Interviewer: What stands out at this site on the target, a type II toxin-antitoxin PemK/MazF family toxin from Bacillaceae?

Designer: A phenylalanine just short of the chain's end, with another right after it. Every structure and every statement about binding here is computed, not measured.

Interviewer: The target reads: MIRMMDIMMFEKRDIVLVPFPFSDKDASKRRPAVILSHNEHYRRYGKYVCAAITSQANSKLRNRYEYKLMDTLSVGLIYADQWVLPNKIFTIEDRLIIKKLGAMSEYDFNQVISMFYEIFF

The starting minibinder reads: MSEADEFVEEVAKEIPDDNRKEALKEIYKEMKGKLSENGLIIMLEVYRDGSYDDLLDIYNFIRS

Structure prediction before any mutation:
Amino acid sequence: MIRMMDIMMFEKRDIVLVPFPFSDKDASKRRPAVILSHNEHYRRYGKYVCAAITSQANSKLRNRYEYKLMDTLSVGLIYADQWVLPNKIFTIEDRLIIKKLGAMSEYDFNQVISMFYEIFF
Amino acid sequence: MSEADEFVEEVAKEIPDDNRKEALKEIYKEMKGKLSENGLIIMLEVYRDGSYDDLLDIYNFIRS
């Protein structure tokens, strides 16, 4: 047994592929997402907090917040135009994450985090 | 009555268990003192689309 049972190796700012659709109920699709939570959160609660990444801006958002990523293909995403949707936040266990695609740029991640603070507070 | 206040009542109506209704209303009261209107709506969507545990996990993250 690995001594640190939580050593499934995803970190804050990682872009990961997950099997989860949100409220659109297309459960068969795989979606990119960014890990928002610090490793300490995972150690304490056993889950990652993530936000969805989409190629479809202005989908059915109740709030009009969206952040267009500056760096996409260079960080492992498939489409040149992709957005983080702050209202598509979710938790996921490490076992359900399919793989790491890359890591979001520090600039984009800081902008995403700033947007979450503006929305929630 | 705010939009979030109306939304929590709509979400609560769909909960058959009284203990779970009360748990939602208690965490809503806690969040209402700390989160914006938009934040409350998003947290209620998290609950509706997932679970009470999903809501708690995200709320703990936001407060950390």

The first round makes two swaps in the binder, Glu3Leu and Asn60Ala. What do the original residues touch?

Designer: Glu3, in the first helix, forms a salt bridge with the target's Arg62, and Asn60, in the fourth, rests on its Tyr45. Predicted binding is about unchanged, so neither swap is kept. Leu3 finds no lasting partner and Ala60 still meets Tyr45, which suggests that salt bridge is dispensable.

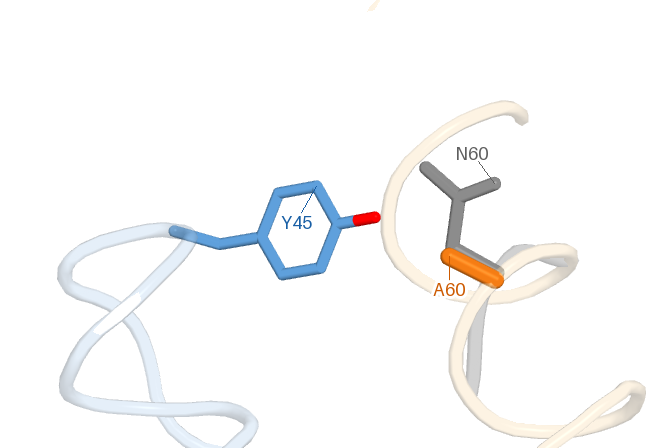
Asn60Ala beside Tyr45, with the old side chain gray, the new one orange and target residues blue. Dashes in these pictures mark polar contacts in a single prediction; the text goes by what most predictions agree on, which may be fewer bonds.

Interviewer: What about Asp57Ile?

Designer: Asp57, in the fourth helix, pairs with the target's Lys47 and lies against its Thr91. Predicted affinity rises sharply, and this becomes the working design. Ile57 nestles against Tyr45, Lys47 and Thr91, and its backbone hydrogen-bonds to the target's His41. The binder's Asp54 takes over the salt bridge, while its Ile58 and Phe61 gain contact with Val49 and His41 respectively. A hydrocarbon side chain probably suits the tyrosine ring and lysine stem better than a charge does.

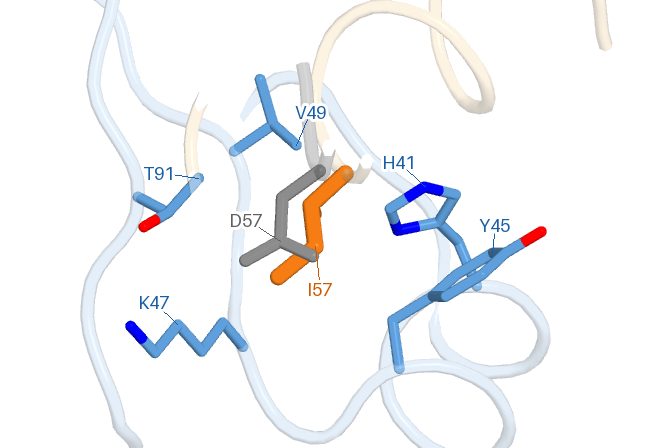
Asp57Ile among the target's His41, Tyr45, Lys47, Val49 and Thr91.

Interviewer: And Ser36Thr with Ile62Leu?

Designer: Ser36, in a loop, hydrogen-bonds to the backbone of the target's Ile119 and Phe120 and touches Phe121. Ile62, in the fourth helix, contacts Phe116 and Phe120. Predicted binding is stronger, and both swaps join the working design. Thr36 keeps the bond to Ile119 and the backbone pairing with Phe120, and it lies against both terminal phenylalanines, as does Leu62. Better packing around those rings may explain the gain, though neither swap can be credited alone.

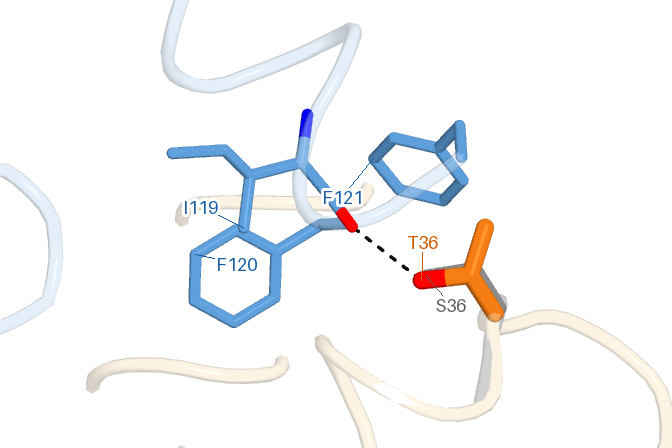
Ser36Thr beside the target's Ile119, Phe120 and Phe121.

Interviewer: How does Asn60Lys fare?

Designer: Asn60 still rests on the target's Tyr45. Predicted affinity holds level, and the asparagine stays. Lysine touches the same ring, as alanine does, so this position seems tolerant.

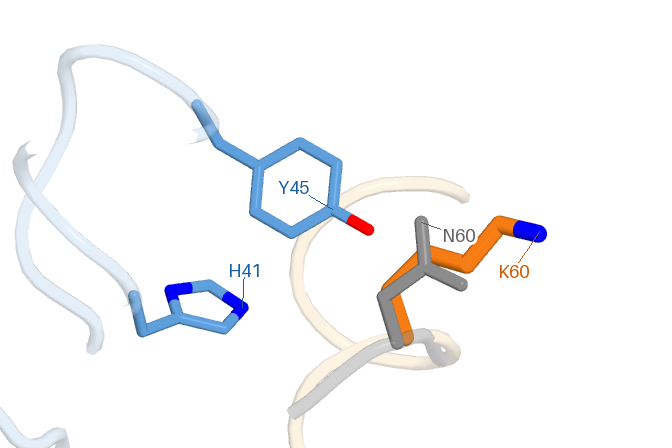
Asn60Lys near the target's His41 and Tyr45.

Interviewer: Next come Leu35Val and Leu62His.

Designer: Both leucines, one in the loop and one in the fourth helix, press against the target's Phe120 and Phe121. The variant is far less likely to bind, by the model, and is dropped. It has no reliable placement on the target. A shorter side chain and a more polar one could each spoil the cover over those rings, but this round cannot separate them.

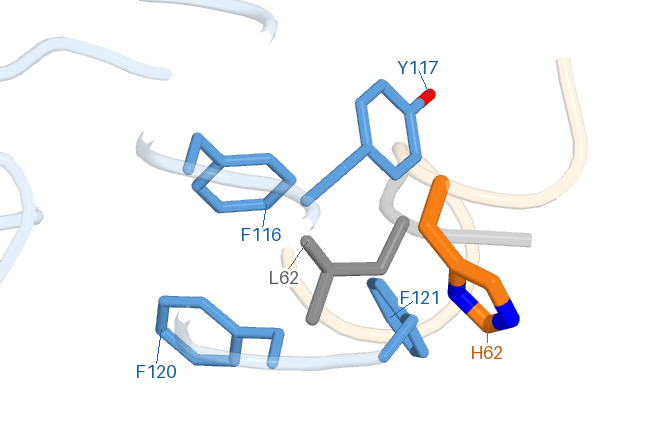
Leu62His with the target's Phe116, Tyr117, Phe120 and Phe121.

Interviewer: What happens with Gly39Lys and Phe61Leu?

Designer: Gly39, in the third helix, just grazes the target's Ile119 and Phe120. Phe61, in the fourth, sits against its Leu36, Ser37, His41 and Val49. Predicted binding is much weaker, so both are discarded. No dependable complex emerges. Lysine may crowd the target, leucine may underfill the ring's space, or both.

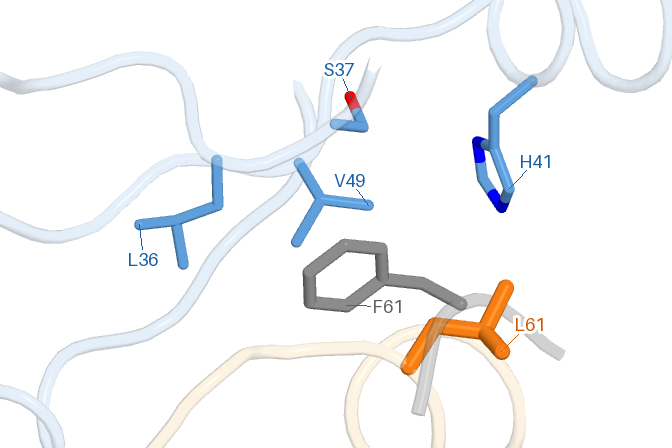
Phe61Leu overlaid on the working design's pose, with the target's Leu36, Ser37, His41 and Val49.

Interviewer: And Asp54Asn together with Ile57Tyr?

Designer: Asp54, in the fourth helix, has the salt bridge to the target's Lys47 and a hydrogen bond to its Thr91. Ile57 contacts both, plus Tyr45 and His41. Predicted affinity falls steeply, and the working design stands. Neutral Asn54 keeps only the hydrogen bond. Tyr57 retains the packing but loses the bond to His41, and the binder's Ile58 leaves Val49. Lost charge or added bulk could be responsible.

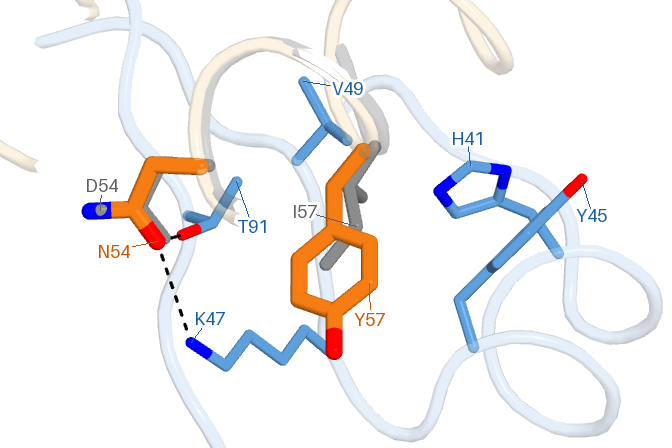
Ile57Tyr and Asp54Asn with the target's His41, Tyr45, Lys47, Val49 and Thr91.

Interviewer: What of Leu35Ala with Asp54Gln?

Designer: Leu35 covers the target's terminal phenylalanines, and Asp54 holds its Lys47 and Thr91. Predicted binding is far weaker, and neither is adopted. Ala35 scarcely reaches Phe120. Gln54 touches Phe90 and bonds to the backbone of Thr91, but the salt bridge is gone, and the binder's Ile57 loses Lys47. Either swap might account for the drop.

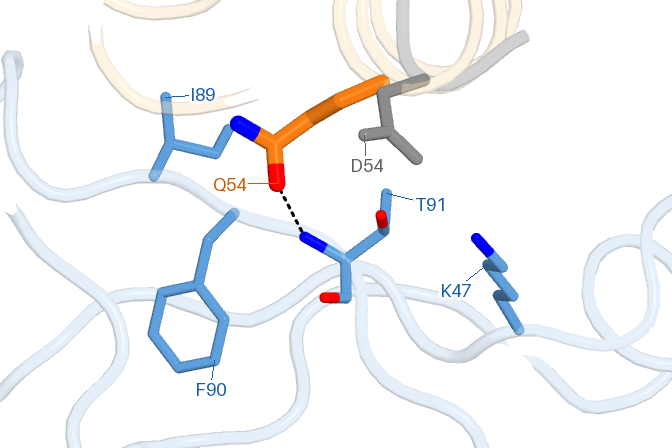
Asp54Gln with the target's Lys47, Ile89, Phe90 and Thr91.

Interviewer: What does Val8Leu do?

Designer: Val8, in the first helix, has no regular contact with the target. The variant is about as likely to bind, by the model, and valine stays. Leucine makes no lasting contact either, presumably because it lies away from the interface.

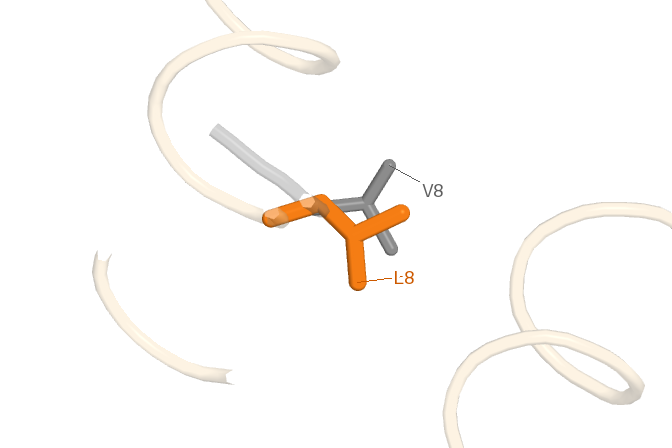
Val8Leu, with no target residue close enough to draw.

Interviewer: And Lys34Gly?

Designer: Lys34, at the end of the second helix, only brushes the target's Phe120 and Phe121. Predicted affinity falls, so lysine is retained. Glycine brushes the same rings, and the contacts don't explain the loss. Its flexibility might loosen the neighboring loop.

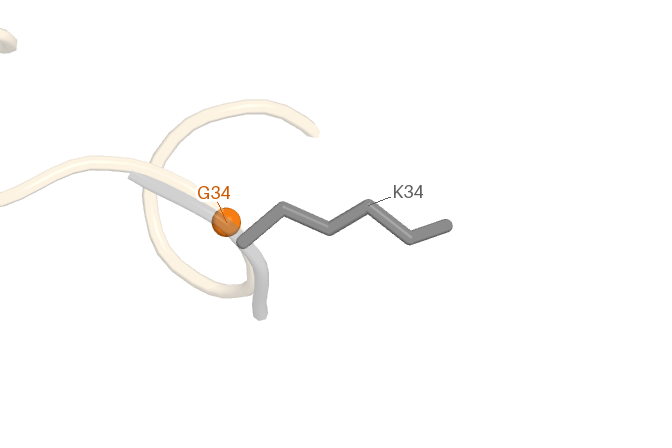
Lys34Gly, with no target residue near enough to be shown.

Interviewer: What is the result for Asp54Tyr?

Designer: It replaces the binder's link to the target's Lys47 and Thr91. Predicted binding weakens greatly, and the swap is rejected. The model cannot place this variant with confidence. Tyrosine adds bulk and, like asparagine and glutamine, lacks the charge to pair with the lysine.

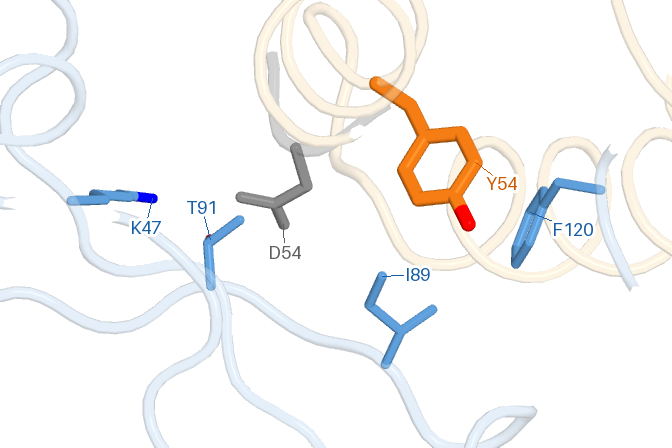
Asp54Tyr overlaid on the working design's pose, with the target's Lys47, Ile89, Thr91 and Phe120.

Interviewer: How about Gly39Phe?

Designer: Gly39 lies at the edge of contact with the target's Ile119 and Phe120. With phenylalanine, the design is much less likely to bind, by the model, so glycine remains. No trustworthy arrangement appears. A ring might seem suited to such hydrophobic neighbors, but there is probably no room.

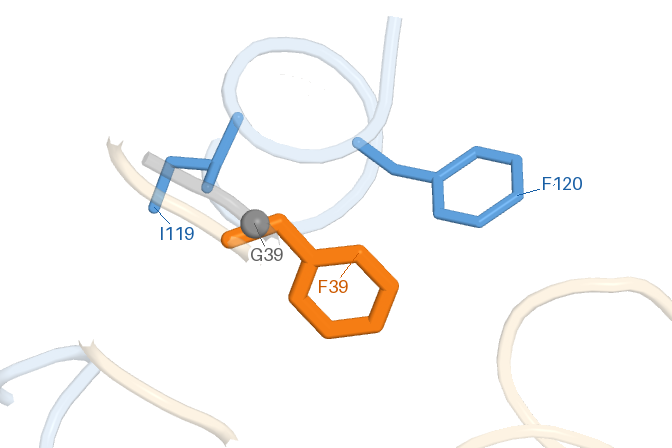
Gly39Phe beside the target's Ile119 and Phe120.

Interviewer: Then there are Thr36Ile and Ile58Ala.

Designer: Thr36 bonds to the backbone at the target's end and touches its phenylalanines. Ile58, in the fourth helix, sits on the target's strand residues Val49, Ile89, Phe90 and Thr91. Predicted affinity falls a long way, and both are set aside. Ile36 keeps the backbone pairing with Phe120 but has no hydroxyl for Ile119, while Ala58 hardly reaches the strands. The binder's Ile42 and Val46 gain contact with Ile89, apparently without making up for the losses, whose shares are unknown.

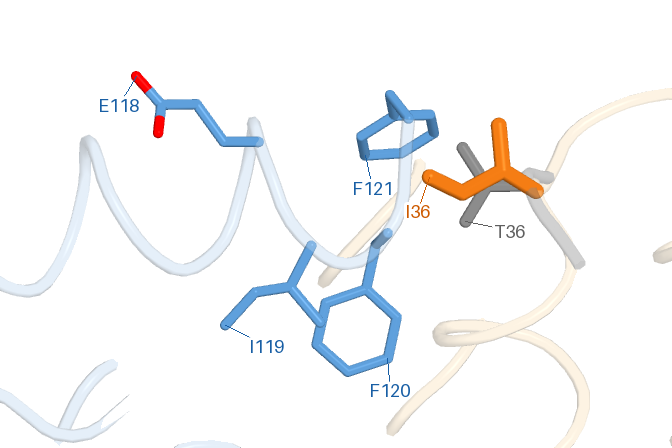
Thr36Ile with the target's Glu118, Ile119, Phe120 and Phe121.

Interviewer: What does the model make of Gly39Leu?

Designer: This is again the glycine skimming the target's Ile119 and Phe120. Predicted binding is far weaker, and the swap is not kept. As with lysine and phenylalanine here, no convincing complex forms. Such different side chains share mainly bulk, which suggests glycine lets the helix approach closely.

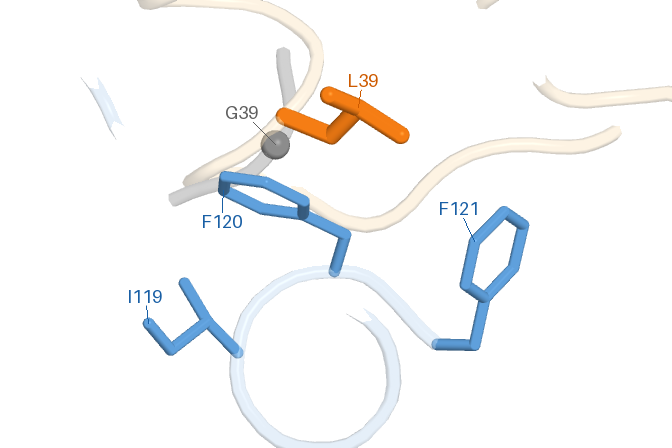
Gly39Leu near the target's Ile119, Phe120 and Phe121.

Interviewer: And Asn38Ile?

Designer: Asn38, in the third helix, hydrogen-bonds to the target's Tyr65. Predicted affinity falls, so asparagine stays. Isoleucine leans on the tyrosine but cannot make that bond, and the packing seems a poorer substitute.

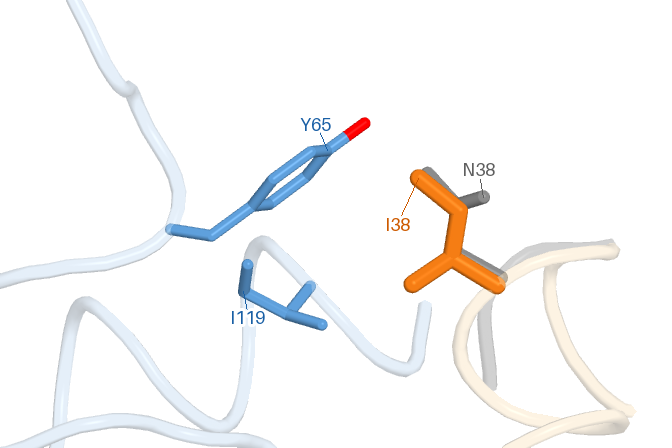
Asn38Ile with the target's Tyr65 and Ile119.

Interviewer: What about Leu35Val by itself?

Designer: Leu35 rests against the target's Phe120 and Phe121. Predicted binding is much weaker, and leucine is kept. Valine touches both rings too, so the contacts alone don't explain it. Leucine's longer reach probably gives a snugger fit, which is consistent with the alanine variant. This swap could suffice for the earlier drop with Leu62His, leaving histidine's effect unknown.

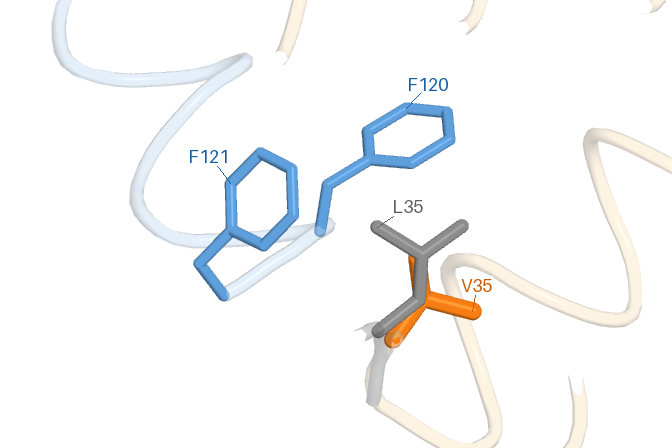
Leu35Val against the target's Phe120 and Phe121.

Interviewer: And Asp54Ala?

Designer: It removes the carboxylate that engages the target's Lys47 and Thr91. Predicted affinity falls heavily, and the working design is unchanged. Alanine has no stable contact, and the binder shifts: its Met43 leaves Phe120, Ile57 leaves Lys47 and Ile58 leaves Phe90. Even this small replacement fares poorly, so the missing charge is the likeliest common cause at this position.

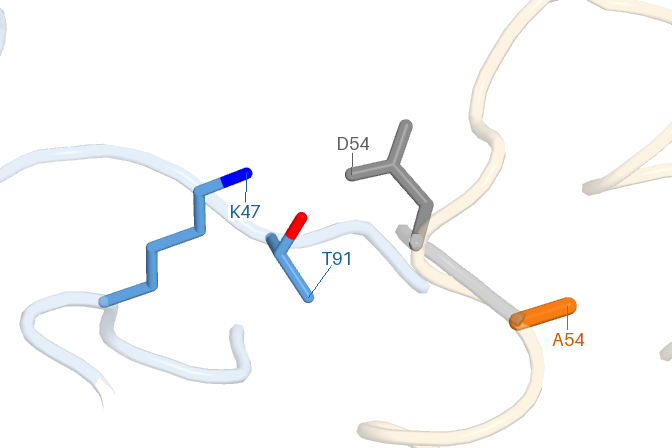
Asp54Ala with the target's Lys47 and Thr91.

Interviewer: What happens with Gly33Lys and Ile57Val?

Designer: Gly33, in the second helix, has no consistent target contact, while Ile57 meets the target's His41, Tyr45, Lys47 and Thr91. The pair is less likely to bind, by the model, and is not carried forward. Lys33 finds no steady partner, and the shorter Val57 keeps everything except Lys47. That lost contact is a plausible cause, though an effect of Lys33 cannot be excluded.

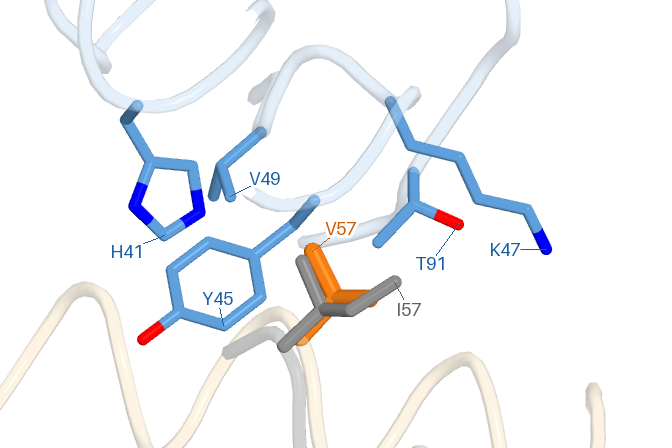
Ile57Val among the target's His41, Tyr45, Lys47, Val49 and Thr91.

Interviewer: Which design is best overall?

Designer: The one carrying Asp57Ile, Ser36Thr and Ile62Leu. Its predicted binding is far stronger than the starting design's, and its interface is modelled with confidence. It reads: MSEADEFVEEVAKEIPDDNRKEALKEIYKEMKGKLTENGLIIMLEVYRDGSYDDLLIIYNFLRS

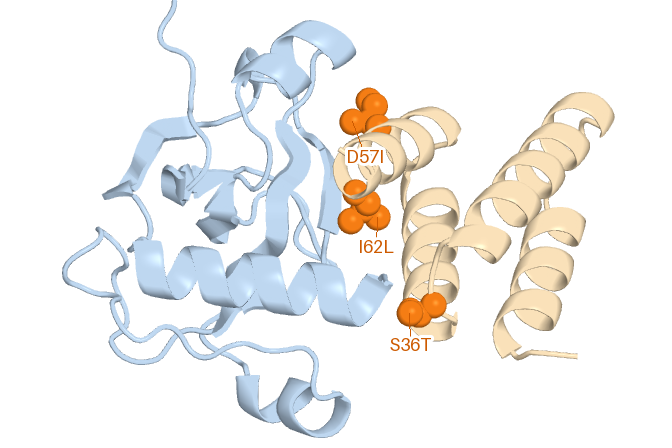
The whole final complex, with the target pale blue, the binder pale orange and the side chains that differ from the start as orange spheres.

Interviewer: So what does this target want from a binder?

Designer: The predictions favor hydrophobic cover for the target's Phe120 and Phe121, from the binder's Leu35 and Leu62, with Ile42 and Met43 also on Phe120. Beside them, they favor a small hydroxyl-bearing residue at binder position 36 to bond to the target's backbone, glycine at 39 for clearance, and a hydrogen-bonding side chain at 38 for Tyr65.

Along the fourth helix, they favor aspartate at 54 for the target's Lys47 and Thr91, and isoleucine at 57 against Tyr45 and Lys47. Ile58 on the strands and Phe61 near His41 and Val49 look worth keeping, though each changes only alongside another swap. Binder positions 3, 8 and 60 appear forgiving. The predictions argue against bulk at 39, a shorter side chain at 35, glycine at 34 and losing the negative charge at 54.